The target is a 4'-phosphopantetheinyl transferase superfamily protein from Pleurocapsales.

Target sequence: MCRAKFSQLISIEQEIYCIEESQGRSLVDQPDLFSAYEKDYCQNKPTPSVSAAGLWCAKQAFIKAAIHLRLEKFNYLDLEIRHYPSGKPRVKLYGHLARQFKEQNIDLDVAIAHTKTLAVASVLLWQALPHNEMV

Starting binder sequence: DDDERAVLIALLKKLAKLYKKRFRRLRKRYRNATTPEEKAKILAKAKSDRAEKIKGIKKLFKLFGLDDEDDDQ

The predicted pose of the binder on its target:
């Protein structure tokens, strides 16, 4: 019999970025922060700096949410914010990070929102538990 | 202003604590369930609640005038 697994919510974290207070500094110009895919995404948006702030918030919220997983060191480019055709954001993981999430049965949800002056993201991490695990 | 940002952060943190508490209680019910029918009902509730939690966060964003990325595509 195939058994459905209970998914436990293990963390929720958020990040907020004030776009006005960052004047004189461009997120897209910082080395090793965004992939070519992410830079192209931002450049095709009406306000690229706002879109970049949203992606940064998502990456920072992810880092905070994952701090309790005792992950090996990873780079910003080991996580990439992508979107479904609907526009819904999702996180694509690479390298050690992808392997660790798969091995530990960890999944996530992400939400990104912004105004002209603020960006915010929330990341939720879920872990599928074995049938008889005590928690 | 800075106060508005602090309020949003505080509300998001309170929401996160509420979600963790509610899901911890649901996990305890699942662990203590004695029949397959009870377990299946709790799993369905957990799946529905996961979907509702992301919606609750998006509602809070909208209350502060933030435009969600997946609304219009």
């Amino acid at each position: 019999m195939c058994r459905a697994k209970f998914s436990q919510l293990i963390s929720i974290e958020q990040e907020i970025y004030c776009i006005e207070e960052s004047q004189g500094r461009s997120l897209v110009d910082q080395p090793d922060l965004f992939s070519a895919y992410e830079k192209d995404y931002c450049q095709n948006k009406p306000t690229p700096s706002v879109s970049a702030a949203g992606l940064w918030c998502a990456k920072q919220a992810f880092i905070k949410a994952a701090i309790h997983l005792r992950l090996e060191k990873f780079n910003y480019l080991d996580l990439e914010i992508r979107h479904y055709p609907s526009g819904k954001p999702r996180v694509k993981l690479y390298g050690h990070l992808a392997r660790q999430f798969k091995e530990q049965n960890i999944d996530l949800d992400v939400a990104i929102a912004h105004t002209k002056t603020l960006a915010v993201a929330s990341v939720l991490l879920w872990q599928a538990l074995p049938h008889n695990e005590m928690v | 202003d800075d106060d508005e940002r602090a309020v949003l952060i505080a509300l998001l943190k309170k929401l996160a604590k509420l979600y963790k508490k509610r899901f911890r209680r649901l996990r305890k019910r699942y662990r203590n369930a004695t029949t397959p029918e009870e377990k299946a009902k709790i799993l369905a509730k957990a799946k529905s609640d996961r979907a509702e939690k992301i919606k609750g966060i998006k509602k809070l964003f909208k209350l502060f005038g933030l435009d969600d990325e997946d609304d219009d595509q």

None of these binders has been made or assayed, so all structures and outcomes are computed predictions.

## Trial 1: L8K

L8K is predicted to bind more weakly than the starting design. Leu8, in the binder's first helix, rests against target Ile16, whereas the variant cannot be placed reliably. A charged lysine is probably a poor partner for that hydrophobic side chain.

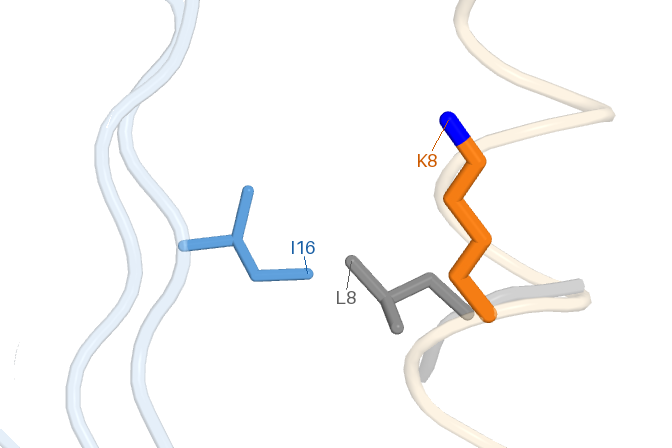
L8K overlaid on the earlier pose near target Ile16, with the old side chain gray, the new one orange and the target blue. Only one of the repeated predictions is pictured each time, with dashes for its possible hydrogen bonds; the discussion ignores those that don't recur across predictions.

## Trial 2: L12F

L12F leaves predicted affinity essentially unchanged and is not kept. Either side chain at this first-helix position lies against target Gln14, although with phenylalanine, binder Ile54 and Lys58 lose contact with target Ala111. The site appears to accept a ring without rewarding it.

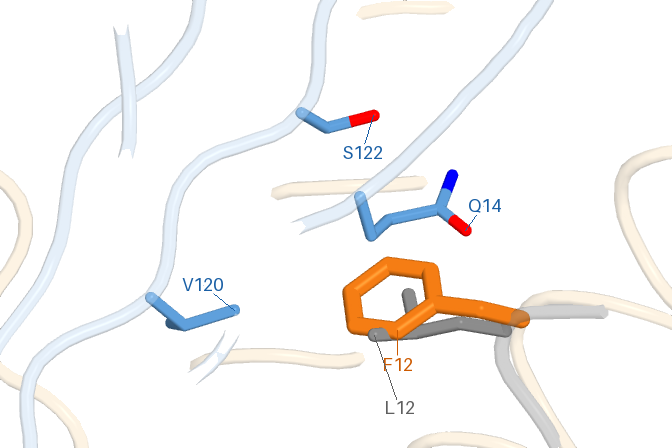
L12F with target Gln14, Val120 and Ser122.

## Trial 3: F61L

F61L is expected to reduce affinity greatly. From the binder's second helix, Phe61 covers Ala111, Ala113 and Val120 on the target's strands; with leucine, no dependable binding mode emerges. These small side chains probably form a shallow patch that needs a broad ring to cover it.

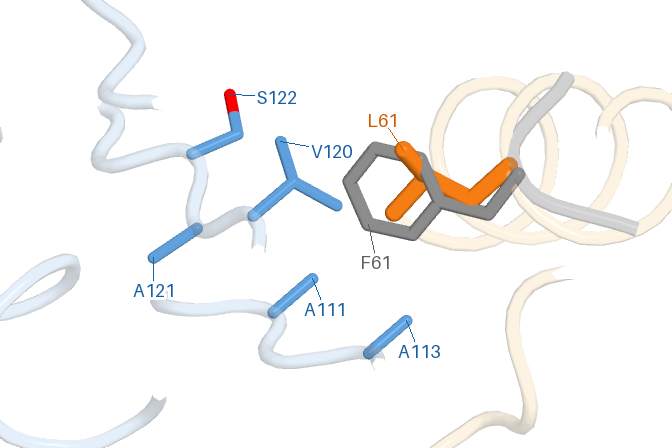
F61L with target Ala111, Ala113 and Val120.

## Trial 4: L8G+G65Y+L66F

The combination L8G+G65Y+L66F is far inferior by the score. In the running best, binder Leu8 meets target Ile16, while in the binder's terminal loop Gly65 grazes target Thr115 and Leu66 nestles among target Ala113, His114, Thr115 and Val120. The variant's placement is uncertain. Lost helix packing or crowding by the new rings could be responsible, but the effects cannot be separated.

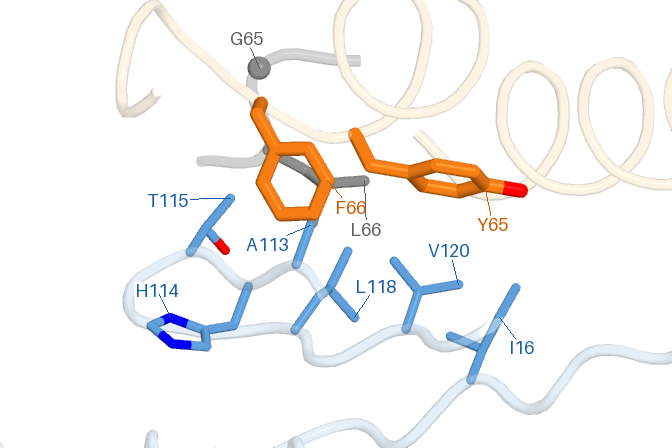
G65Y and L66F with target Ile16, Ala113, His114, Thr115, Leu118 and Val120.

## Trial 5: R5D+L12R+L66D

With R5D+L12R+L66D, the design is predicted to bind much more weakly. Binder Arg5, in the first helix, originally forms a salt bridge with target Glu21 and touches target Leu118. The variant has no trustworthy pose, but aspartate here could repel Glu21. The other mutations put charges in place of leucines facing target Gln14 and the patch around target Val120, so any of them may contribute.

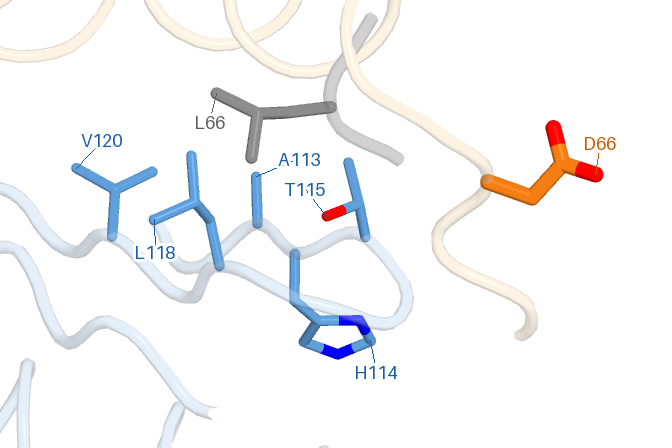
L66D overlaid on the earlier pose, with target Ala113, His114, Thr115, Leu118 and Val120.

## Trial 6: G65T

G65T is about level with the running best by the score and is set aside. Like glycine, threonine in this loop only brushes target Thr115, which may explain the indifference. Elsewhere, binder Lys20 replaces Tyr19 against target Ile12, and binder Glu69 gains a hydrogen bond to target Tyr41.

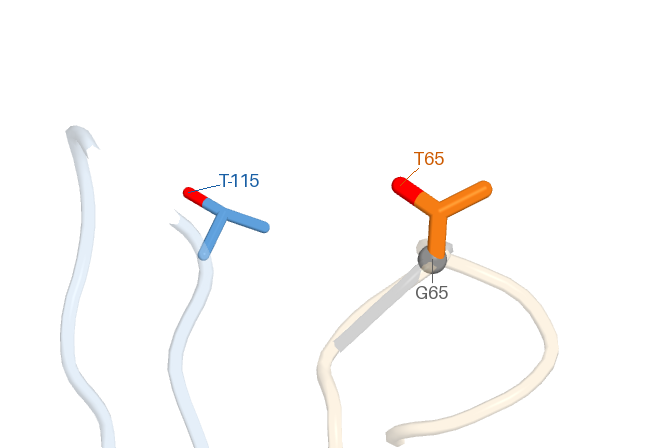
G65T beside target Thr115.

## Trial 7: R27P

A large reduction in affinity is expected from R27P. Binder Arg27 lies along target Phe6 and Gln8 and hydrogen-bonds to the latter; the variant's position is unresolved. Proline cannot supply that bond and, lacking a backbone amide hydrogen, may also distort the first helix.

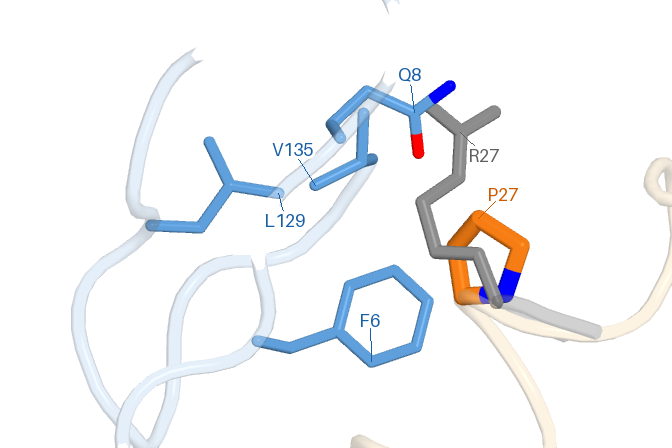
R27P overlaid on the earlier pose, with target Phe6, Gln8, Leu129 and Val135.

## Trial 8: F61M

F61M is markedly inferior by the score. It removes the binder's ring from target Ala111, Ala113 and Val120, and again no reliable complex results. Since both leucine and flexible methionine fall short, this patch seems to need a flat aromatic shape as well as hydrophobicity.

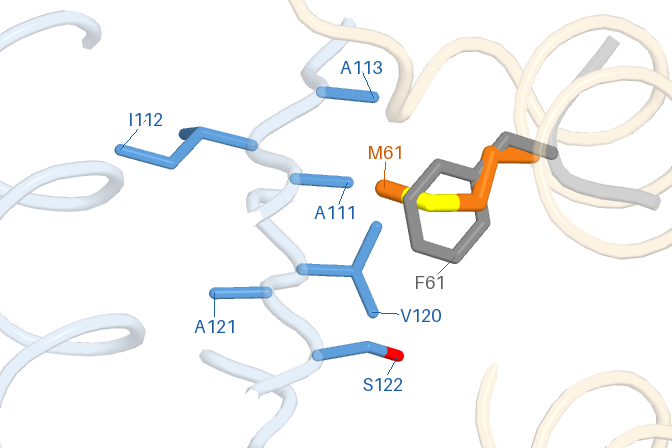
F61M overlaid on the earlier pose, with target residues including Ala111, Ala113 and Val120.

## Trial 9: L66R

The L66R variant is predicted to bind far more weakly. Binder Leu66 fits against target Ala113, His114, Thr115 and Val120, whereas the arginine variant cannot be positioned with confidence. A long, charged side chain probably suits this largely nonpolar site poorly.

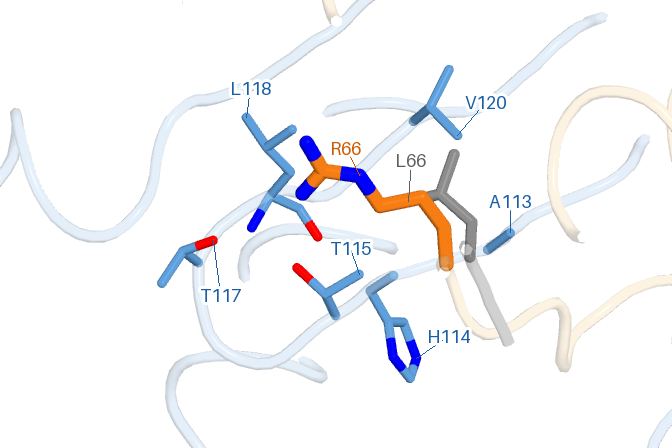
L66R overlaid on the earlier pose, with target residues including Ala113, His114, Thr115 and Val120.

## Trial 10: D68V

D68V is expected to enhance affinity greatly and becomes the running best. In the binder's loop, Asp68 hardly reaches target Ile112 and Ala113, while valine settles onto Ala113. Exchanging a carboxylate for a compact nonpolar group probably avoids the cost of stripping water from a charge. Binder Glu69 also gains packing against target His114, and binder Lys20 replaces Tyr19 at target Ile12.

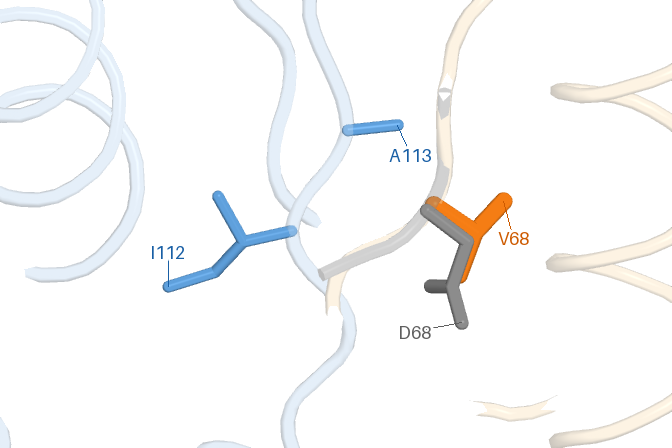
D68V with target Ile112 and Ala113.

## Trial 11: L26D+Y30S+V68I

By the score, L26D+Y30S+V68I is far inferior to the running best. Leu26 and Tyr30 of the binder's first helix both press on target Phe6; Asp26 only skims it, and Ser30 makes no lasting contact. Binder Ile68 likewise loses valine's hold on target Ala113. Uncovering Phe6 is a plausible cause, but the binder also adopts a different pose, and no mutation can be singled out.

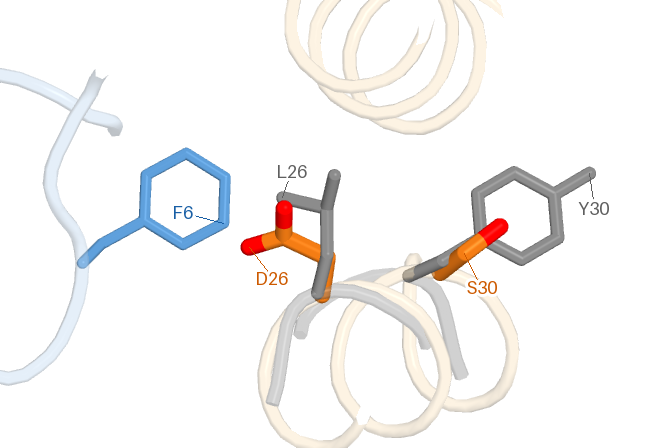
L26D and Y30S near target Phe6, with the old binder overlaid on the new pose.

## Trial 12: I57G

I57G is predicted to bind much more weakly. Binder Ile57 reaches from the second helix to target Ser122 and Leu124, and glycine keeps neither contact. The mutation probably leaves a gap over this strand and may loosen the helix.

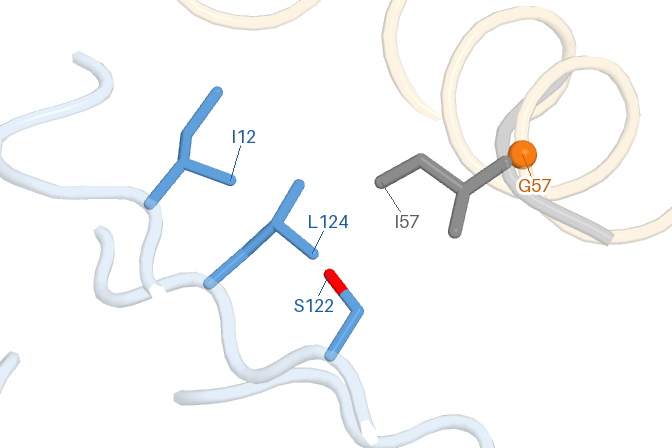
I57G with target Ile12, Ser122 and Leu124.

## Trial 13: E69I

No appreciable change in affinity is expected from E69I, which is not retained. The binder's loop loses glutamate's hydrogen bonds to target His83 and His114. Isoleucine nevertheless keeps the backbone hydrogen bond to target Ile112 and the packing against Ile112 and His114, suggesting that the carboxylate is dispensable.

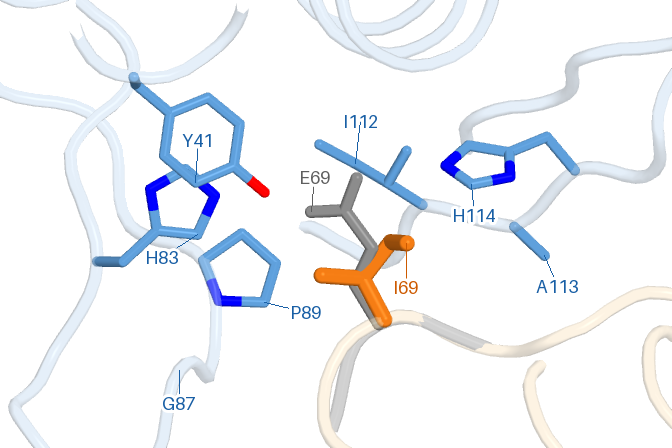
E69I with target residues including His83, Ile112 and His114.

## Trial 14: A16G+D67Y+Q73H

A16G+D67Y+Q73H is superior by the score, and all three mutations are carried forward. In the binder's first helix, Gly16 retains little of alanine's contact with target Ile12. In its loop, Tyr67 keeps aspartate's backbone hydrogen bond to target His114, and terminal residue 73 has no persistent contact before or after. These contacts do not explain the gain, and no mutation can be credited alone.

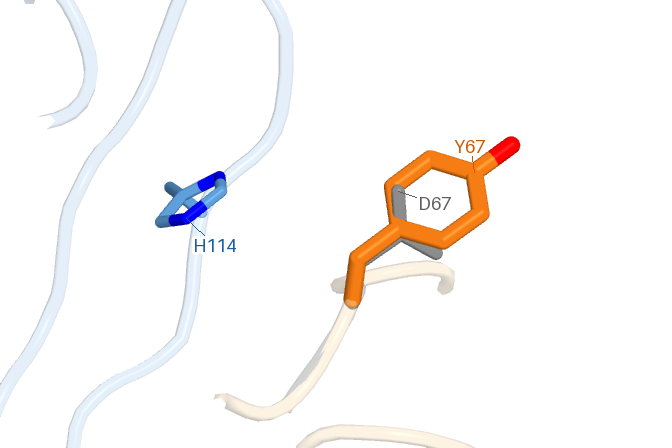
D67Y beside target His114.

## Trial 15: Y30L+Y67N+D70Y

Y30L+Y67N+D70Y is predicted to bind about as tightly as the running best and is not adopted. Binder Leu30 still meets target Phe6, and Asn67 preserves the backbone bond to target His114. Binder Tyr70 extends aspartate's contact with target Lys88 to the neighboring Ser86 and Gly87. Elsewhere, binder Arg27 gains a salt bridge to target Glu133, while binder Leu43 and Ile54 reach target Met134 and Ala111, respectively. The added contacts bring no net benefit, though opposing effects could be hidden.

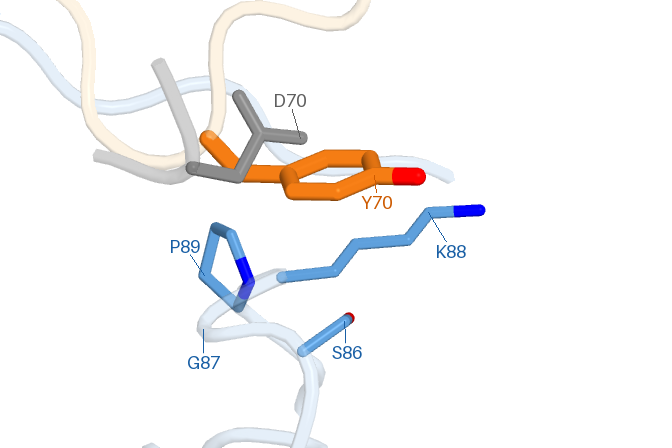
D70Y with target Ser86, Gly87, Lys88 and Pro89.

## Trial 16: K53L

K53L is expected to enhance affinity and is kept. Lys53, in the binder's second helix, has no stable partner on the target, whereas leucine lies against target Leu124 and Trp126. Neighboring binder Ile54 also gains contact with Leu124. The leucine probably extends the hydrophobic face that this helix presents to the strands.

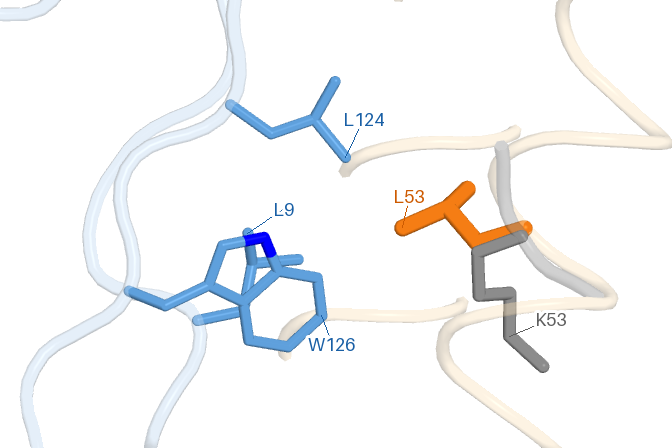
K53L with target Leu9, Leu124 and Trp126.

## The resulting design

The best design overall carries A16G+K53L+D67Y+D68V+Q73H and is predicted to bind far more tightly than the start, with a confidently modelled interface.

Final binder sequence: DDDERAVLIALLKKLGKLYKKRFRRLRKRYRNATTPEEKAKILAKAKSDRAELIKGIKKLFKLFGLYVEDDDH

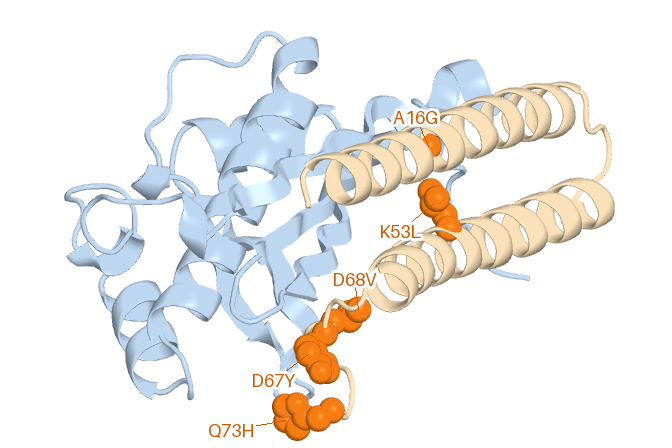
The final complex, with the target pale blue, the binder pale orange and side chains that differ from the start as orange spheres.

The predictions favor a binder that covers the target's strands with well-fitted nonpolar side chains. On the second helix, this means aromatic Phe61 over target Ala111, Ala113 and Val120, with aliphatic Ile57 and Leu53 around target Leu124. In the loop, it means Leu66 and Val68 beside target Ala113. Binder positions 67 and 69 bond to the target through their backbones and appear more tolerant of substitution.

On the first helix, the predictions favor keeping leucine at position 8, Arg27 beside target Phe6 and, on evidence from combined mutations only, hydrophobic residues at 26 and 30 and Arg5 opposite target Glu21. They disfavor charge at binder positions 8, 53, 66 and 68, leucine or methionine at 61, glycine at 57 and proline at 27.